# Mutating a nanobody against adenylate kinase

The target was adenylate kinase from Chloroflexota: MSTADSNFPLGRRISVEGKGGKTTLSKALAKRFGLDFIEQDAIRHQANWVELPLEEHREVLRERFSAADEGWVSDGNYSAVKDMVMADVDTVIVLEFSLKVMMWRTFKRTLKRSFTRKVLWNGNREDWWTSFFSRESVLYDIWIRRDQFRLYALRTRDGMRDNVELIVIRTPKELNAFYEKYGLVRE

The starting nanobody was: QVQLQESGGGLVQAGGSLRLSCAASGITISDFISAWYRQTPGKQRERIAIIFRSGRPFYVDSVKGRFTISRDDAKNTMYLQMNSLIPEDTAVYYCNLQKYRRRRSPYFWGRGTQVTVSS

Folding the sequences together gives this model.
Amino acid sequence: MSTADSNFPLGRRISVEGKGGKTTLSKALAKRFGLDFIEQDAIRHQANWVELPLEEHREVLRERFSAADEGWVSDGNYSAVKDMVMADVDTVIVLEFSLKVMMWRTFKRTLKRSFTRKVLWNGNREDWWTSFFSRESVLYDIWIRRDQFRLYALRTRDGMRDNVELIVIRTPKELNAFYEKYGLVRE
Amino acid sequence: QVQLQESGGGLVQAGGSLRLSCAASGITISDFISAWYRQTPGKQRERIAIIFRSGRPFYVDSVKGRFTISRDDAKNTMYLQMNSLIPEDTAVYYCNLQKYRRRRSPYFWGRGTQVTVSS
Repeated sequence: MSTADSNFPLGRRISVEGKGGKTTLSKALAKRFGLDFIEQDAIRHQANWVELPLEEHREVLRERFSAADEGWVSDGNYSAVKDMVMADVDTVIVLEFSLKVMMWRTFKRTLKRSFTRKVLWNGNREDWWTSFFSRESVLYDIWIRRDQFRLYALRTRDGMRDNVELIVIRTPKELNAFYEKYGLVRE
Repeated sequence: QVQLQESGGGLVQAGGSLRLSCAASGITISDFISAWYRQTPGKQRERIAIIFRSGRPFYVDSVKGRFTISRDDAKNTMYLQMNSLIPEDTAVYYCNLQKYRRRRSPYFWGRGTQVTVSS
């Protein structure tokens, strides 16, 4: 039985999962509590866009966990290393926004990128239409996998030990309240 | 004082073999991630083999199956066995020790040893 440490109200090992701002939240948690920020995408996608083999990714993560003396915040949804993260985690935070919220946030990001690119480079307006409807767009990807996005909390719960705290954040209002509750600063 | 001393380089005919050694002093080599890099003139240094503290090795495709990285903890030495050498393997080979830390990850480099493969 562990006693809650007032300096680490979420424990020392935190996983942030789901979609919709997990990197920003993970950095804020790591900075606020002095934890090592571990971005799984950065481990997986090394320089020159070469992906590490699965077993090498696991070895790097093992070394990162060993080096995180004060604890860590893991940012990522990689099933290949999920067992390693869940074996040691104290708190799992799942960003499980509704499909409507996910589509709106992604739409705003896509529009911003398309507008900026268009204004800077060529002025051709046809490109931002293709951004909204392209099969390779983030919006298309979210639509195709919409059931998976709605099931993240359930999948995470299935793999959890009994003594792990699960926090599910379903709205931007709840996310803002979470930031306020723990004194977190975006960025 | 941490010192890495490389040995085993030299001139070899294509198809031949060499074994590079990297003897460490001032540290326990098994506490580190160990790697071999190589560099040809005018190009960036590239990692060709790595061995993690678990003892698991990984290789780039160009040397996989021909090179073997290993560690002898009793001798505090890392090795690179290089078989079936080809002229493209000609380079300066460096040993590297690295350990992850939160703020700065300490790393140590050897001075390098020349390997030349003649056709």

The site centred on an acidic helical stretch of the target, with Glu55, Glu56, Glu59 and Glu63 around Val60. The nanobody's second binding loop (CDR2) lay against it, while CDR3 also reached the target's Gly34 and Asp36.

All structures and binding outcomes here were computed, and none was measured. Numbering runs sequentially along each chain, not by an antibody scheme. Mutated residues always belong to the nanobody, and their contact partners to the target. Each mutant was built on and compared with the reference, the best design up to then.

## 1. Positions 33, 52 and 100

The first mutant changed isoleucine 33 to leucine, phenylalanine 52 to proline and tyrosine 100 to glutamate. All three originals touched Glu63, and both rings met Val60. The binder was predicted to show a large loss in affinity. No reliable pose emerged, plausibly because two rings were gone and a negative charge now faced an acidic surface.

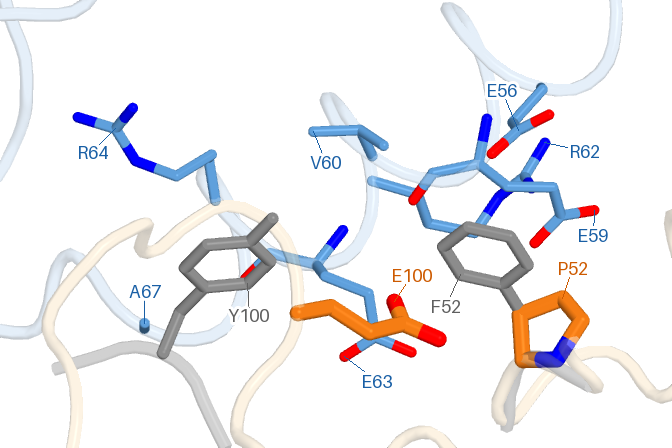
Phenylalanine 52 to proline and tyrosine 100 to glutamate on the reference pose, with old side chains gray, new ones orange and target residues, including Val60 and Glu63, blue. Dashes in these pictures mark polar contacts in a single prediction; only those that persist from model to model count as bonds in the text.

## 2. Positions 58 and 100

Phenylalanine 58 to alanine removed a ring lying against Glu55, Glu56 and Glu59, while tyrosine 100 to phenylalanine removed a hydroxyl near Val60, Glu63 and Arg64. The model suggested much lower affinity and could not place the binder confidently. Alanine was the more drastic change, but the hydroxyl may also have mattered.

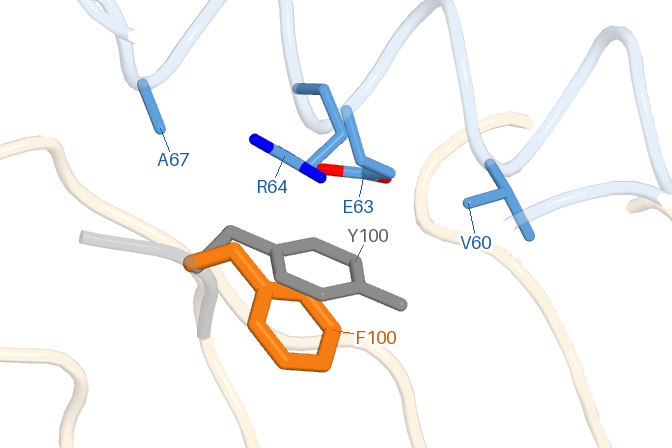
Tyrosine 100 to phenylalanine on the reference pose, near target Val60, Glu63 and Arg64.

## 3. Positions 54 and 102

Serine 54 to asparagine accompanied arginine 102 to tyrosine. The serine had hydrogen-bonded to Glu59, and the arginine had rested against Gly34 and Asp36. Predicted affinity worsened sharply, and the pose became uncertain. Asparagine may have been too long to reproduce serine's bond.

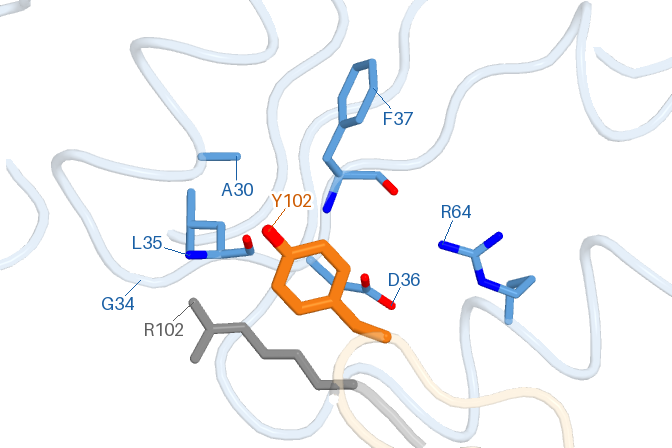
Arginine 102 to tyrosine on the reference pose, beside target Gly34, Leu35 and Asp36.

## 4. Positions 34 and 52

This mutant changed serine 34 to leucine and phenylalanine 52 to tyrosine. Ser34 had no consistent partner, whereas Phe52 covered Glu56, Glu59, Val60 and Glu63. A gain in affinity was predicted, and the mutant became the reference. Tyr52 still packed against the helix and added a hydrogen bond to Glu56, a likely benefit of offering a hydroxyl to a carboxylate. Leu34 made no lasting contact but could have helped indirectly.

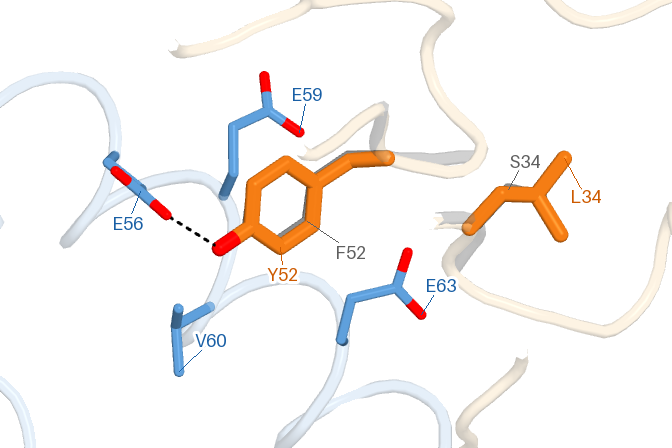
Phenylalanine 52 to tyrosine and serine 34 to leucine, with target Glu56, Glu59 and Val60.

## 5. Positions 33 and 102

Next came isoleucine 33 to tyrosine and arginine 102 to asparagine. Ile33 touched Glu63, and Arg102, besides its earlier contacts, now hydrogen-bonded to the Leu35 backbone. The model suggested that these mutations left affinity far lower, with no trustworthy pose. Tyrosine may have crowded the helix, or asparagine fallen short of its partners.

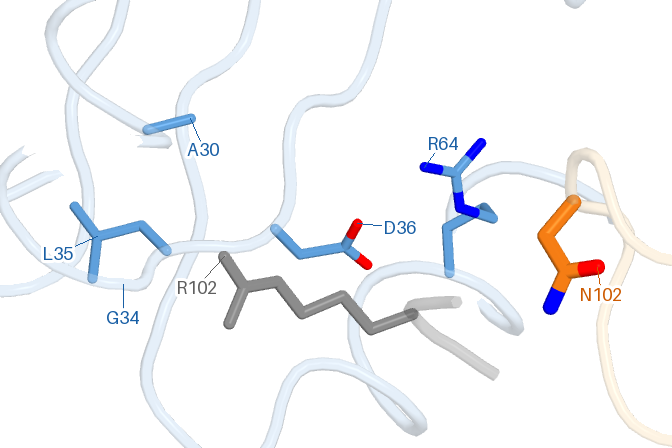
Arginine 102 to asparagine on the reference pose, near target Gly34, Leu35 and Asp36.

## 6. Positions 101, 102 and 105

The mutations were arginine 101 to isoleucine, arginine 102 to phenylalanine and serine 105 to threonine. Arg101 grazed Ala67, Arg102 engaged Gly34 to Asp36, and Ser105 had no regular partner. Predicted affinity improved, and all three were carried forward. Phe102 gave up the backbone hydrogen bond but packed against Gly34, Leu35 and Asp36, while contacts at the other two positions were unchanged. A flat, nonpolar ring probably suited this patch, although its contribution was not isolated.

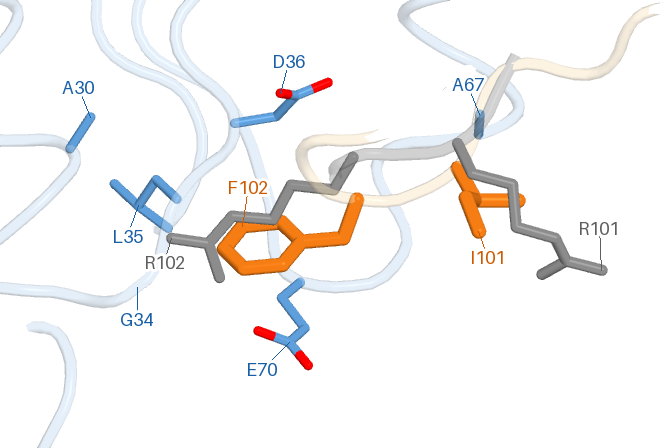
Arginine 102 to phenylalanine and arginine 101 to isoleucine, with target Gly34, Leu35, Asp36 and Ala67.

## 7. Positions 52 and 54

Tyrosine 52 to arginine and serine 54 to isoleucine replaced the hydroxyls bonded to Glu56 and Glu59, respectively. The binder was expected to lose much of its affinity, and no convincing complex formed. Arginine's positive charge apparently could not make up for the missing ring and hydroxyls.

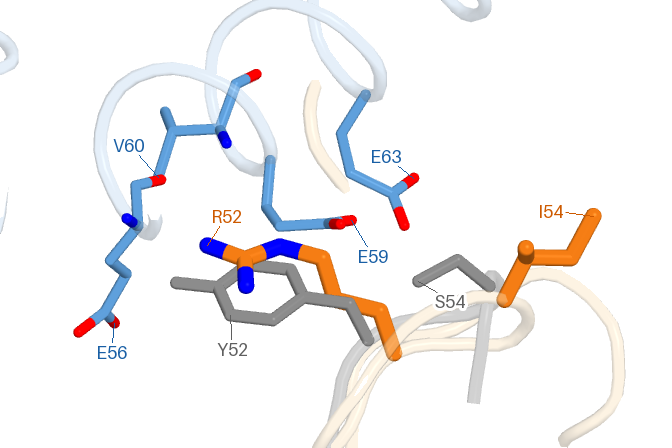
Tyrosine 52 to arginine and serine 54 to isoleucine on the reference pose, facing target Glu56 and Glu59.

## 8. Positions 58 and 102

Phenylalanine 58 to methionine altered the ring against Glu55, Glu56 and Glu59, and phenylalanine 102 to tryptophan altered the one against Gly34 to Asp36. The model suggested far weaker binding, without a dependable pose. Both replacements were hydrophobic, so shape may have mattered more than oiliness.

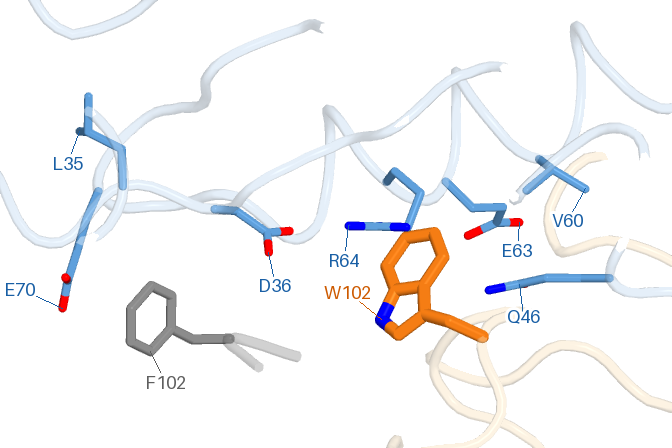
Phenylalanine 102 to tryptophan on the reference pose, near target Leu35 and Asp36.

## 9. Positions 50 and 54

Isoleucine 50 to histidine was paired with serine 54 to isoleucine. Ile50 only brushed Glu56, while Ser54 bonded to Glu59. Computed affinity dropped steeply, and the placement was unreliable. An isoleucine side chain cannot donate a hydrogen bond, a possible cause shared with mutant 7.

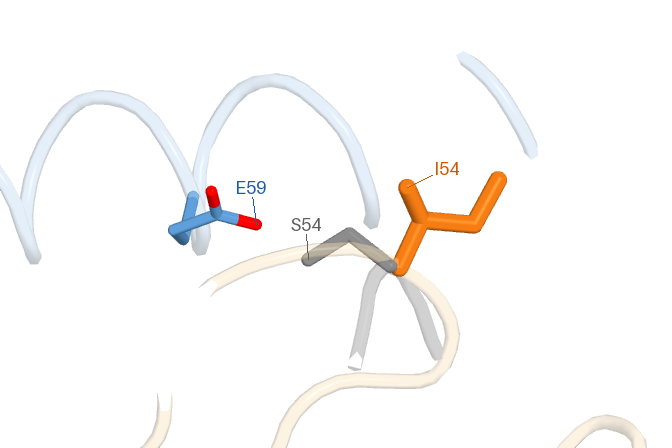
Serine 54 to isoleucine on the reference pose, beside target Glu59.

## 10. Positions 52, 54 and 58

This mutant combined tyrosine 52 to tryptophan, serine 54 to aspartate and phenylalanine 58 to methionine. All three originals contacted Glu59, and both rings met Glu56. A large loss in affinity was predicted, with the pose in doubt. Aspartate probably repelled Glu59, and the altered packing may have added to the cost.

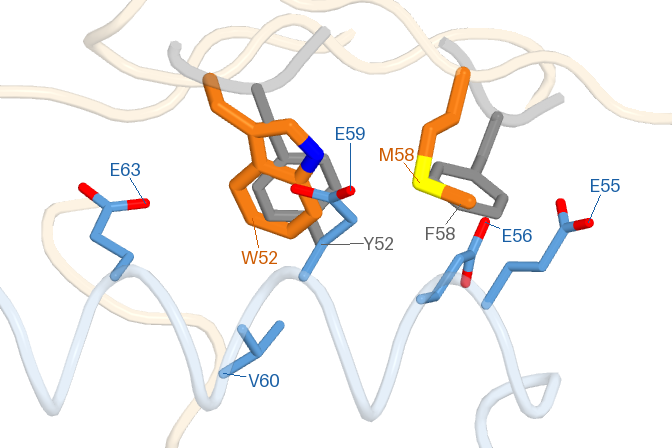
Tyrosine 52 to tryptophan and phenylalanine 58 to methionine, with target Glu55, Glu56 and Glu59.

## 11. Positions 54 and 100

Serine 54 to glutamine lengthened the partner of Glu59, and tyrosine 100 to threonine shortened the residue covering Val60, Glu63 and Arg64. The model put affinity far below the reference and found no secure pose. Both positions could still donate hydrogen bonds, suggesting that reach or packing mattered too.

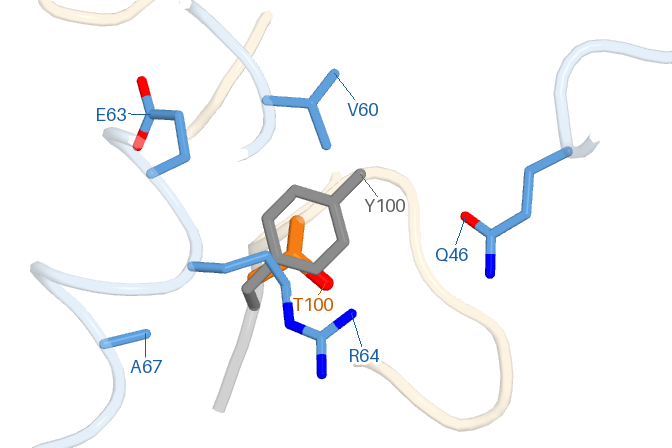
Tyrosine 100 to threonine on the reference pose, near target Val60, Glu63 and Arg64.

## 12. Positions 53 and 58

Here arginine 53 to glutamine accompanied phenylalanine 58 to tryptophan. Arg53 held Glu63 through a salt bridge, packing and a backbone hydrogen bond, and also bonded to Ser66; Phe58 lay on Glu55, Glu56 and Glu59. Predicted affinity worsened greatly, leaving no credible pose. Neutral glutamine could not form the salt bridge, and tryptophan may have been too bulky.

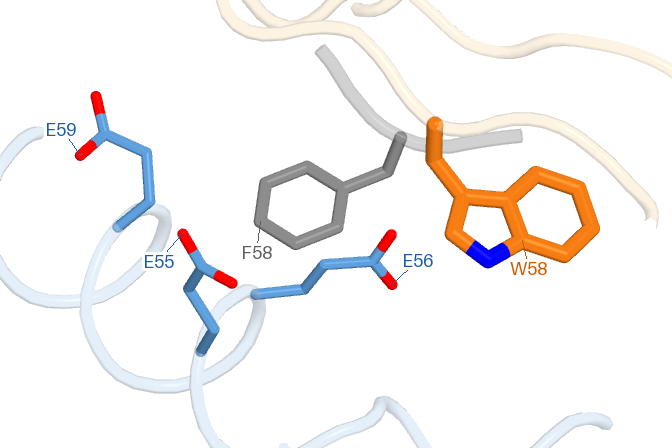
Phenylalanine 58 to tryptophan, beside target Glu55, Glu56 and Glu59.

## 13. Positions 52 and 56

Tyrosine 52 to histidine changed the ring bonded to Glu56, and arginine 56 to methionine changed a residue that packed on Glu59 and formed a salt bridge with Glu55. The binder was predicted to show much weaker affinity, and its position was unresolved. A shorter ring and a lost charge were both plausible causes.

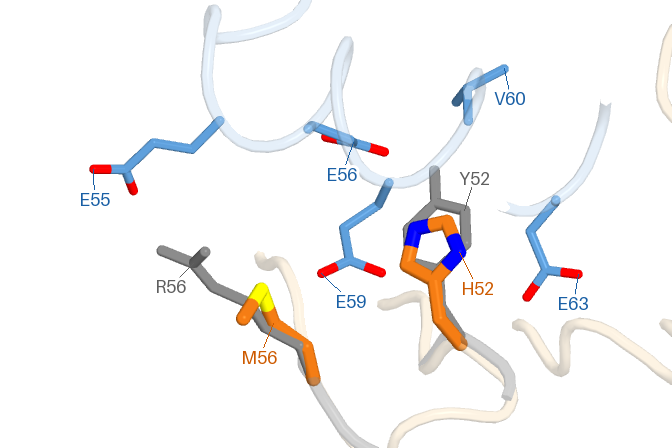
Tyrosine 52 to histidine and arginine 56 to methionine on the reference pose, near target Glu55, Glu56 and Glu59.

## 14. Positions 56 and 106

The mutations were arginine 56 to lysine and proline 106 to glutamate. Arg56 paired with Glu55 and touched Glu59, while Pro106 had no stable contact. The model suggested higher affinity, making this the new reference. Lys56 formed its salt bridge with Glu59 instead, perhaps a better match for its shorter reach. Glu106 gained no steady partner, though it may have influenced the loop's shape.

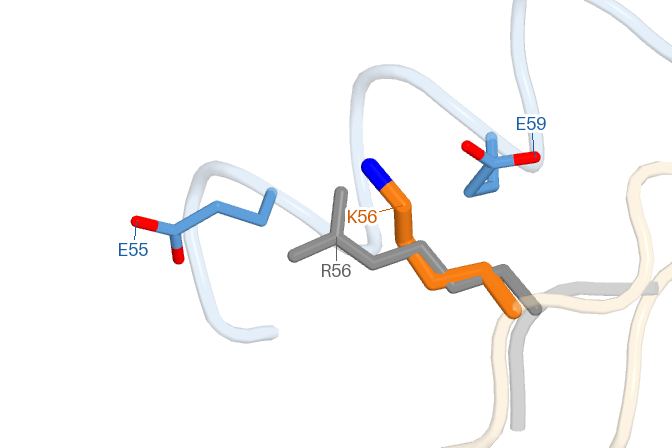
Arginine 56 to lysine, with target Glu55 and Glu59.

## 15. Positions 52 and 53

Tyrosine 52 to threonine and arginine 53 to proline replaced neighbours that together engaged Glu56, Glu59, Val60, Glu63 and Ser66. Expected affinity fell drastically, with no well-defined pose. Proline has neither a charge nor a backbone NH, and threonine covers little surface, so several contacts were probably lost together.

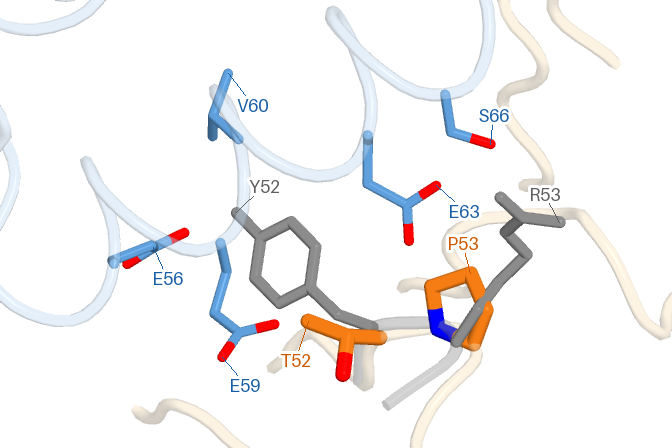
Tyrosine 52 to threonine and arginine 53 to proline on the reference pose, near target Glu56, Glu63 and Ser66.

## 16. Positions 56 and 102

Lysine 56 to alanine removed the charge paired with Glu59, and phenylalanine 102 to arginine restored the starting residue opposite Gly34 to Asp36. A loss in affinity was predicted, though a milder one than the earlier losses. Ala56 touched Glu59 without a salt bridge, and Arg102 only skimmed Asp36, Ala67 and Glu70. The nanobody's Arg103 also lost its hydrogen bond to the target's Ala30 backbone. Both loops seemed to have loosened their hold.

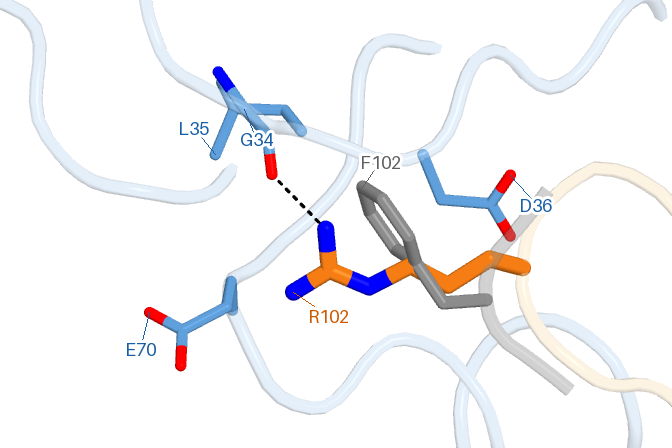
Phenylalanine 102 to arginine, with target Gly34, Leu35, Asp36 and Glu70.

## 17. Positions 53, 54 and 56

This mutant changed arginine 53 to tyrosine, serine 54 to asparagine and lysine 56 to histidine. Arg53 had bound Glu63 and Ser66, and the other two Glu59. The model suggested much lower affinity and settled on no clear pose. Removing two positive charges from an acidic interface was a likely cause.

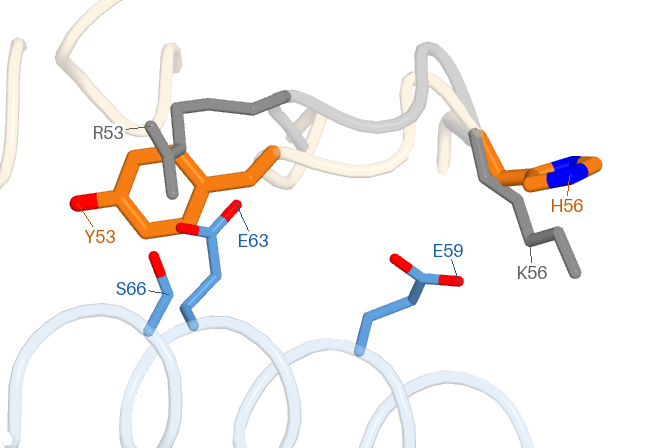
Arginine 53 to tyrosine and lysine 56 to histidine on the reference pose, near target Glu59, Glu63 and Ser66.

## What the predictions favored

The best design was mutant 14, which also carried the mutations of mutants 4 and 6: QVQLQESGGGLVQAGGSLRLSCAASGITISDFILAWYRQTPGKQRERIAIIYRSGKPFYVDSVKGRFTISRDDAKNTMYLQMNSLIPEDTAVYYCNLQKYIFRRTEYFWGRGTQVTVSS

Its predicted affinity was far above that of the start, and its interface was modelled with confidence.

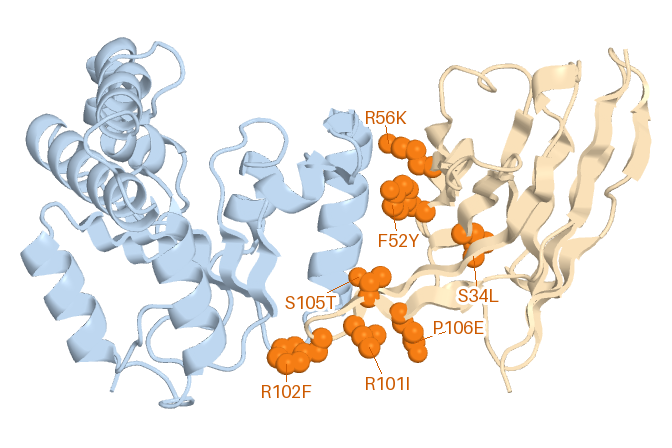
The final complex, with the target pale blue, the binder pale orange and side chains differing from the start as orange spheres.

Along the target's acidic helix, the predictions favored positive charges and hydroxyls set among aromatic rings. The nanobody's Arg47, Arg53 and Lys56 paired with Glu56, Glu63 and Glu59, respectively, while Tyr52 bonded to Glu56 and the small Ser54 to Glu59. Tyr52, Phe58 and Tyr100 supplied broad packing, with Ile33 against Glu63. At the neighbouring patch, the preferred arrangement had Phe102 over the target's Gly34 to Asp36, and Arg103 bonding to Ala30, Leu35 and Asp36.

The predictions argued against replacing Arg53 or Ser54, removing the charge at 56, placing acidic residues against the helix, or exchanging the rings at 52, 58, 100 and 102 for markedly different shapes. Even other aromatics appeared in poorly scoring mutants. Because every mutant combined mutations, these preferences remained inferences about individual positions.